Substitutions in a minibinder against a tRNA-splicing endonuclease

The target is the tRNA-splicing endonuclease from Thermoprotei.

Target sequence: MKNKEEKIKALIIGARAVIFDKKAASYLFSRGFYGKPFGVRKPKPSEELTTPLELSLLEALYLCEKGVLELIKNNKTMTCEELLTYACMLSPLFKEHYIVYKDLREKGYIVRSGMKFGADFAVYEKGPGYEHAPYLVTVMKLTDNIDPIEIVSAGRVSHSVRKRLIIALVDPTNHTIRYIMFKWVKM

Starting binder: DIEDIIEVALELAKLLGSDDAEIEYDEEDKILFIEIQIENENMDEEEFEEMVIKFAVELDEKVKEFDGDIDFKITIEDPDGDVLEVEIFSPN

Predicted starting complex, target first:
């Protein structure tokens, strides 16, 4: 009657999820810029990937919750909830980061690592190669006191690379997010 | 209530050296527009950025207790014509 839908297998290795199926890797990268192909400096979404695709645990959890991935760790199936628990043990604020990651993805944005800019995320409306100035997002708890000096430092980085700065204040208990955006209009 | 937030924004603008803050509330879209002219001619670009960020952080701290769905759009300009925009979005 109805066949079970086949999910993409992703192996959880340390703080990463790896997809070895090249067709599946190409599909995920071309559809949403998920992950980073190993050893490829500037991969293009129109090209078939020839190396494994390495996902962050945020990406893996999101795709798991969308029903796209089957997660495997140590030859055992892992549920999406088990991945969340595992990732929270590895990284402080993982849950806060995931709430923001998911919200931005659900709004249709492309969300990539912002680590090389000193931010949590680099966020695009259409993707790298289609626009020059992505947004930089830094996640904080809603209950934290915002230290202006930390925001100034983030602002200087984002301005120097001509990106907009977004501060995402999140409450993980009710999943509310307040966004504050700084845009340098004329300088 | 919105009038209290407007008073806070005006007070913060004065602390940053602005005599020309203009505030307009768009009730249909629930957006509070705040336009601030900073008059200190001896401020460099870095000092201007620091003042704007401090203003935004202090305003956000005051509006945390505001239980409404109002967005804030703030435009801040210095005498040299440098412009920063800040948007504070209501939670979903």
């Amino acid at each position: 009657m109805k066949n079970k839908e086949e999910k993409i297998k992703a192996l959880i290795i340390g703080a990463r999820a790896v997809i070895f199926d090249k067709k599946a890797a190409s599909y995920l990268f071309s559809r949403g810029f998920y992950g980073k192909p190993f050893g490829v400096r500037k991969p293009k979404p129109s090209e078939e990937l020839t190396t494994p695709l390495e996902l962050s645990l945020l990406e893996a959890l999101y795709l798991c919750e969308k029903g796209v991935l089957e997660l495997i760790k140590n030859n055992k199936t892992m549920t999406c909830e088990e991945l969340l628990t595992y990732a929270c043990m590895l990284s402080p604020l993982f849950k806060e980061h995931y709430i923001v990651y998911k919200d931005l993805r659900e709004k249709g944005y492309i969300v990539r690592s912002g680590m090389k800019f000193g931010a949590d995320f680099a966020v695009y409306e259409k993707g790298p190669g289609y626009e020059h100035a992505p947004y930089l997002v830094t996640v904080m708890k809603l209950t934290d006191n915002i230290d202006p000096i930390e925001i100034v430092s983030a602002g200087r980085v984002s301005h120097s690379v001509r990106k907009r700065l977004i501060i995402a204040l999140v409450d993980p208990t009710n999943h509310t997010i307040r966004y504050i955006m700084f845009k340098w209009v004329k300088m | 209530d919105i009038e209290d937030i407007i008073e806070v924004a005006l007070e913060l603008a004065k602390l940053l050296g602005s005599d020309d803050a203009e505030i307009e509330y768009d009730e249909e879209d629930k957006i509070l527009f705040i336009e601030i002219q900073i008059e200190n001619e001896n401020m460099d670009e870095e000092e201007f950025e620091e003042m704007v960020i401090k203003f935004a952080v202090e305003l956000d701290e005051k509006v945390k207790e505001f239980d409404g769905d109002i967005d804030f759009k703030i435009t801040i300009e210095d005498p040299d014509g440098d412009v920063l925009e800040v948007e504070i979005f209501s939670p979903n």

Every structure and outcome here is computed rather than measured, with effects on binding inferred by scoring the interfaces of predicted complexes.

1. What do E49Y and V63R, both in the binder's helix 2, do together? The candidate ranks about level with the starting design, which remains the baseline. Y49 keeps the glutamate's hydrogen bond to target W184 but rests against F182 instead of W184 and M187. V63 only grazes target R178, and R63 finds no lasting partner. The pose shifts, and the contacts gained may offset those lost.

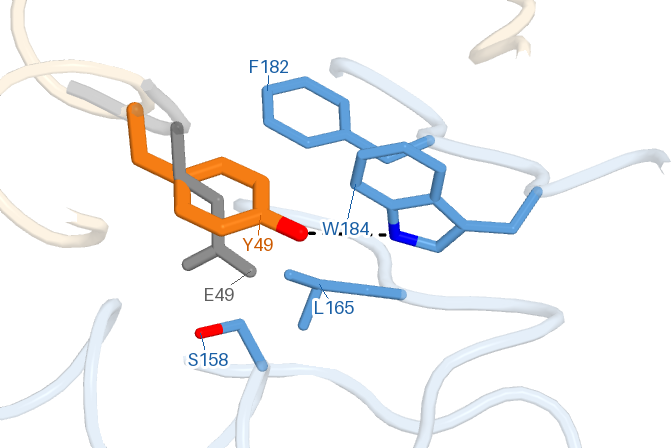
E49Y near target F182 and W184, with the old binder overlaid on the new pose, the old side chain gray, the new one orange and target residues blue. These views use one predicted model apiece and draw its polar contacts as dashes; a bond that most other predictions lack is treated as absent in the text.

2. How does I88Y, in the binder's strand 4, fare? It ranks far worse and is dropped. I88 lies against target R178 and I180, whereas the tyrosine candidate cannot be placed reliably. A larger ring with a polar tip may fit poorly in this spot.

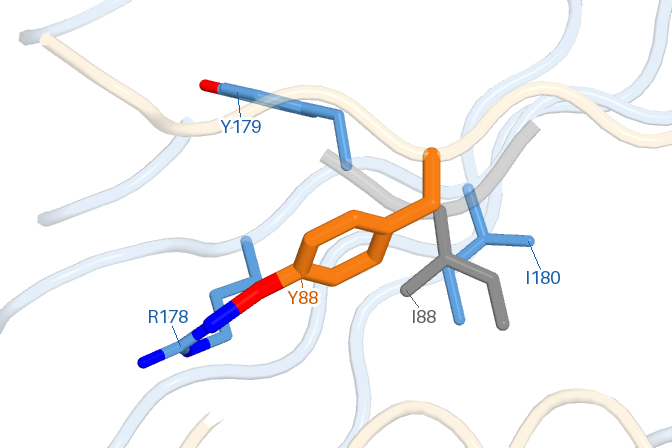
I88Y beside target R178, Y179 and I180.

3. What follows from L84E on the same strand? Computed binding goes down sharply, so the leucine stays. L84 touches target W184, and with glutamate no dependable complex emerges. A charged group is probably a poor replacement for a hydrophobic one against that ring.

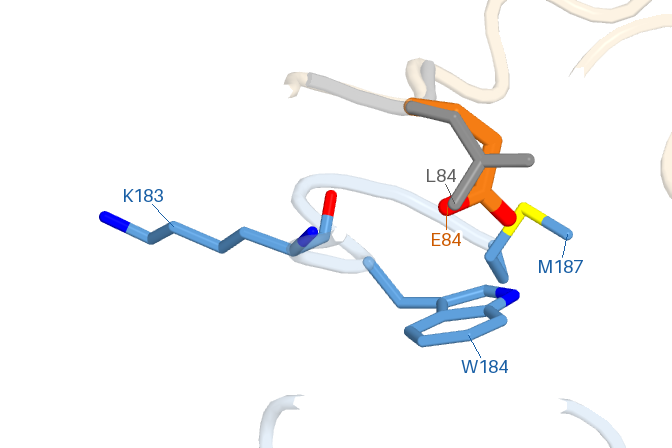
L84E overlaid on the earlier pose, near target K183, W184 and M187.

4. What happens when strand 4 takes both V86W and I88N? The pair is far inferior by the score and is discarded. In the baseline, V86 meets target F182 and I88 meets target R178 and I180; the candidate's placement is uncertain. Added bulk at 86, added polarity at 88 or both could be responsible.

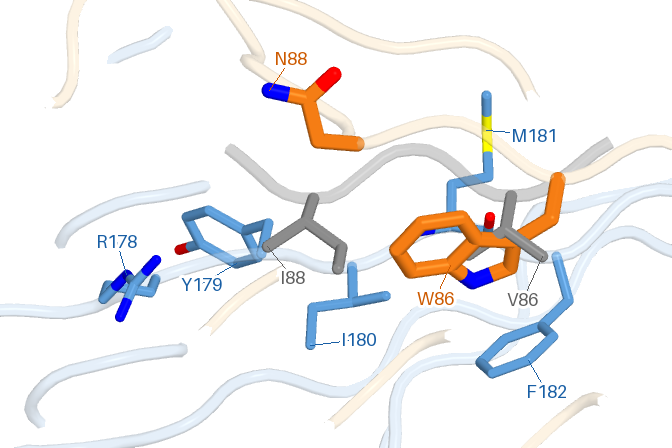
V86W and I88N alongside target R178 through F182.

5. Where does E85L, also in strand 4, rank? Far lower, leaving the baseline unchanged. E85 makes a backbone hydrogen bond with target K183 and leans on V185, while the leucine candidate has no convincing docked position. Leucine could in principle make both contacts, so they do not explain the loss.

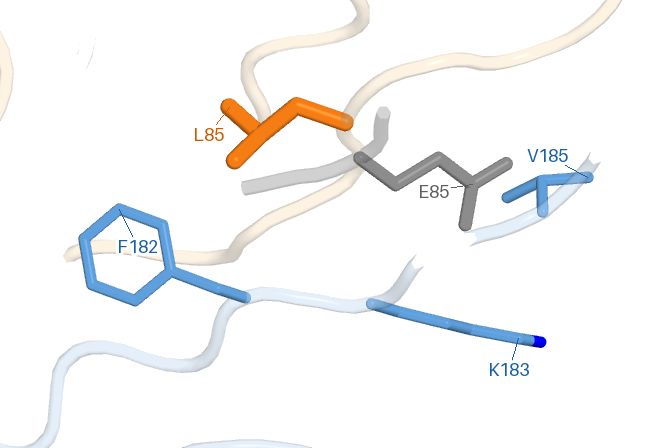
E85L overlaid on the earlier pose, near target F182, K183 and V185.

6. How does V86H compare with the baseline? It ranks much worse, and valine is retained. The prediction no longer settles on a binding arrangement. Histidine may be too large or too polar for the place valine occupies against target F182.

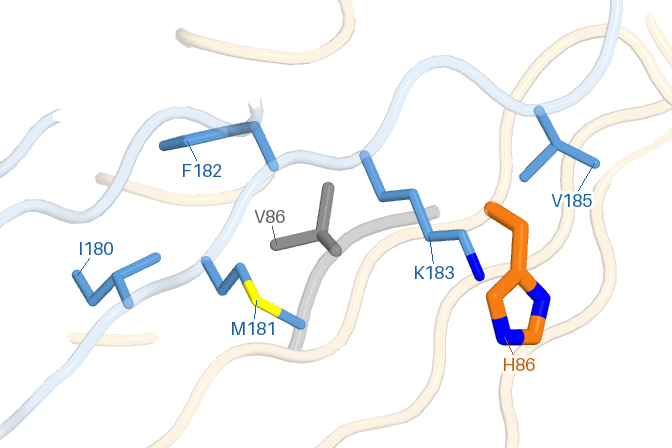
V86H overlaid on the earlier pose, near target I180, M181 and F182.

7. What comes of combining E50R in helix 2 with E87D in strand 4? Computed binding holds about steady, and neither is carried forward. E50 touches target V152 and forms a salt bridge with R156; R50 lies against target I151 instead. Binder E46 also loses its bridge to R156, while D87 preserves the backbone hydrogen bond to target M181. Those salt bridges seem dispensable in this setting.

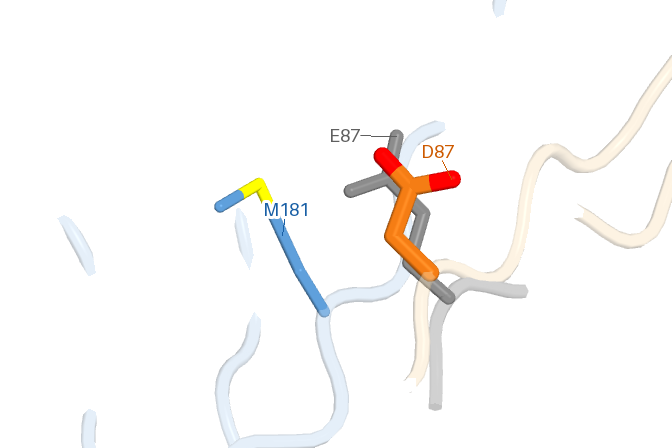
E87D, from the paired substitution, beside target M181.

8. And E87D alone? It ranks about the same, so E87 stays. The shorter acid keeps both the backbone bond and the packing with target M181, although binder V83 loses its contacts with target K186. This suggests that E50R also has little net effect in the previous pair.

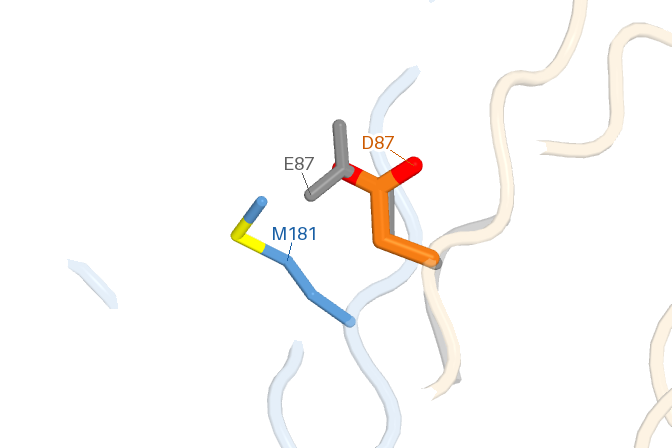
E87D beside target M181.

9. What does E87W do at that position? Computed binding goes down steeply, and the substitution is rejected. There is no trustworthy pose in which to check the contacts with target M181. Since both acids serve, the position may prefer a smaller or negatively charged side chain.

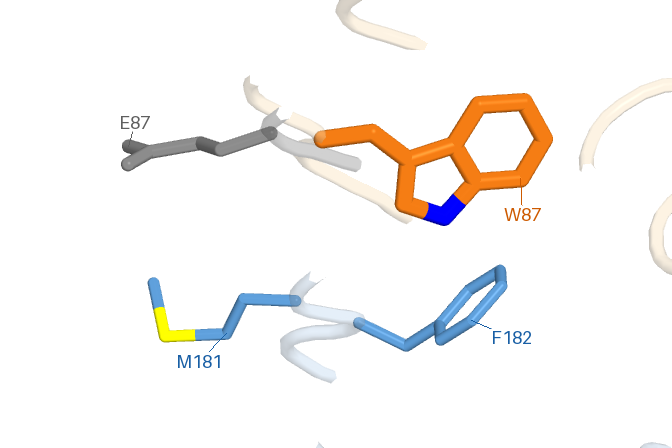
E87W overlaid on the earlier pose, near target M181 and F182.

10. How does V86L turn out? It ranks far lower and is set aside. Leucine is hydrophobic, like the valine that meets target F182, yet the complex becomes uncertain. Taken with the histidine and tryptophan candidates, this suggests a need for valine's small, β-branched shape, which also suits a strand.

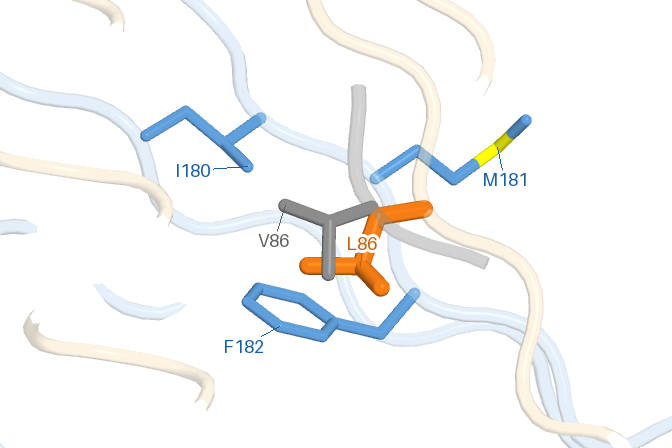
V86L beside target I180, M181 and F182.

11. What is the effect of K64Q in helix 2? The candidate is much inferior by the score, and the baseline stands. K64 donates a hydrogen bond to the backbone of target L142; with glutamine, the binder has no well-defined placement. The shorter, neutral side chain may lose that bond without supplying anything in return.

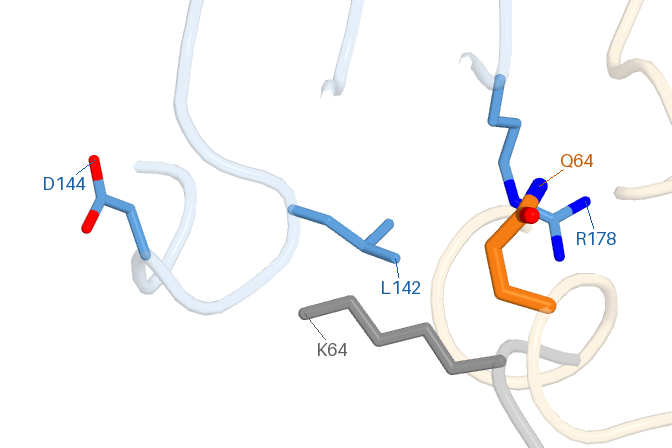
K64Q overlaid on the earlier pose, near target L142, D144 and R178.

12. What about K64Y? Computed binding goes up, and this candidate becomes the baseline. Y64 trades the lysine's hydrogen bond for packing against target L142 and a hydrogen bond to target D171. Binder I70 and D71 also engage target R178, through a backbone hydrogen bond and a salt bridge respectively, while some contacts of binder D60 and V83 disappear. The ring plausibly offers a packing surface that glutamine lacks.

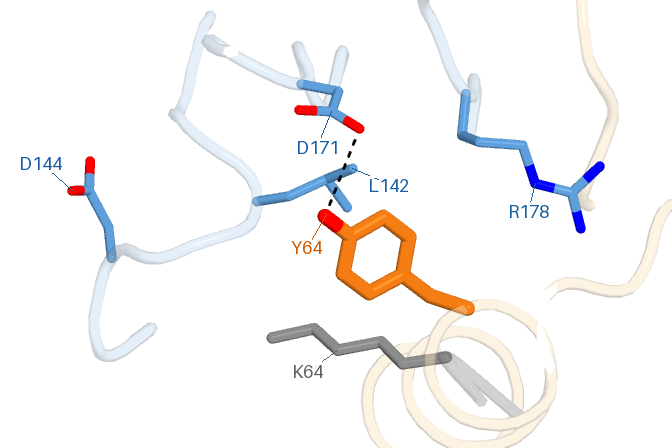
K64Y among target L142, D144, D171 and R178.

13. With Y64 in place, how does K54L in helix 2 rank? Higher, so it joins the baseline. K54 has no consistent contact with the target, whereas L54 settles against target P148 and V152. Covering this nonpolar helical patch probably accounts for the gain, perhaps helped by new contacts from binder F48 to target W184 and binder L84 to target K183.

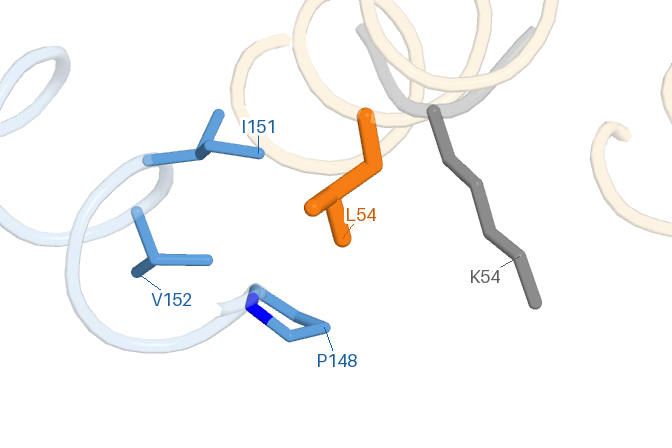
K54L near target P148, I151 and V152.

14. Does L54W change the picture? Computed binding is essentially unchanged, and L54 is kept. Tryptophan still touches target P148 but gives up V152. The site appears to accept a larger hydrophobic group without rewarding it.

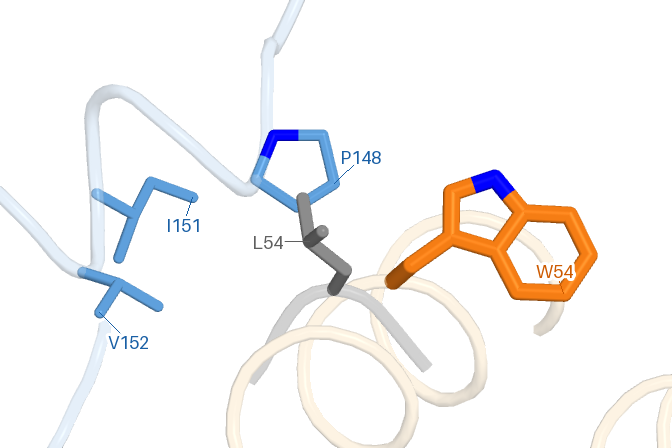
L54W near target P148, I151 and V152.

15. What results from E49D in helix 2? It ranks far worse and is not adopted. E49 lies against target W184 in this baseline, while D49 touches and hydrogen bonds to both W184 and H159. Elsewhere, despite some added packing, binder F48 loses target W184, and binder I70 and D71 lose their bonds to target R178. The shorter side chain may make its local contacts at the expense of the wider fit.

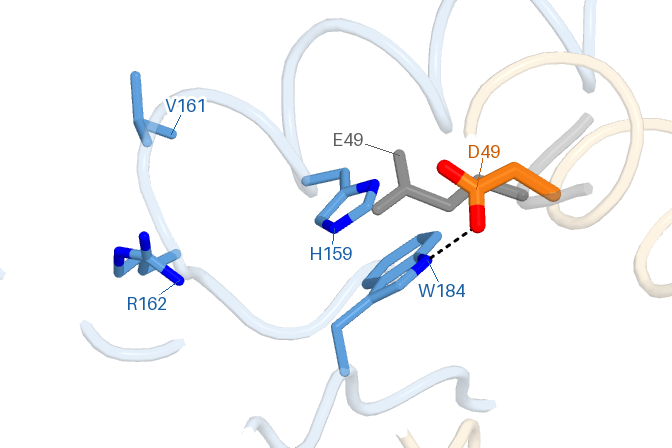
E49D among target H159, V161, R162 and W184.

16. How do L84M and F89W, both in strand 4, perform together? The candidate is superior by the score, and both are kept. M84 retains leucine's contacts with target F182 and W184 but not K183. W89, like phenylalanine, pairs with the backbone of target Y179 and rests on Y179 and M181. Among changes elsewhere, binder I53 gains target V152 and binder I88 gains target R178. A flexible methionine or a broader ring may improve the fit, but neither is tested alone.

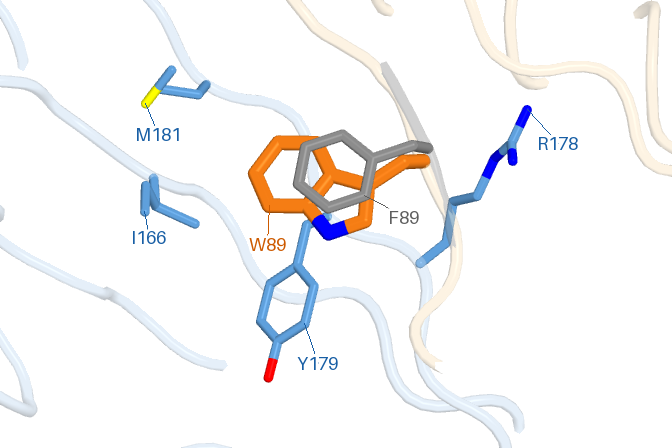
F89W near target I166, R178, Y179 and M181.

The best design overall carries K54L, K64Y, L84M and F89W. It ranks far better than the start, and its interface is predicted with confidence.

Final binder: DIEDIIEVALELAKLLGSDDAEIEYDEEDKILFIEIQIENENMDEEEFEEMVILFAVELDEKVYEFDGDIDFKITIEDPDGDVMEVEIWSPN

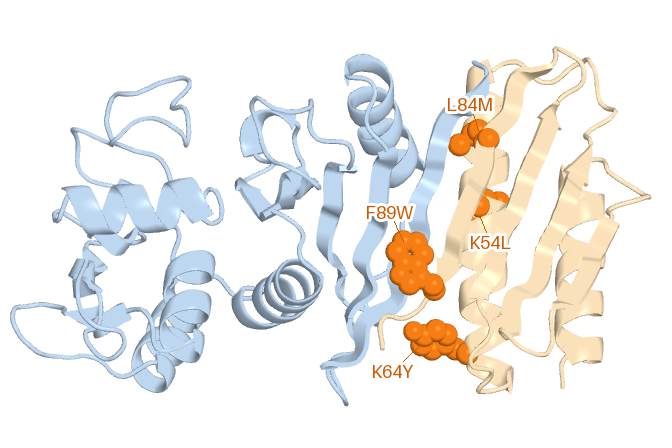
The whole final complex, with the target pale blue, the binder pale orange and side chains that differ from the start as orange spheres.

The predictions favor a binder whose strand 4 pairs, through the backbones of positions 83, 85, 87 and 89, with the target strand from Y179 to K186. Along it they favor leucine or methionine at 84, glutamate at 85, valine at 86, an acid at 87, isoleucine at 88 and an aromatic ring at 89.

On the binder's helix 2, they favor a hydrophobic side chain at 54 against target P148, tyrosine at 64 against target L142, and glutamate at 49 beside target W184, with tyrosine apparently tolerated there. Binder I53 covers target I151, V152 and F182, and binder D60 and D71 pair with target R178, though these positions are not varied.

The substitutions to avoid, by these predictions, are E49D and K64Q on the helix and, on the strand, an acid at 84, leucine at 85, larger side chains at 86, tryptophan at 87 and tyrosine at 88.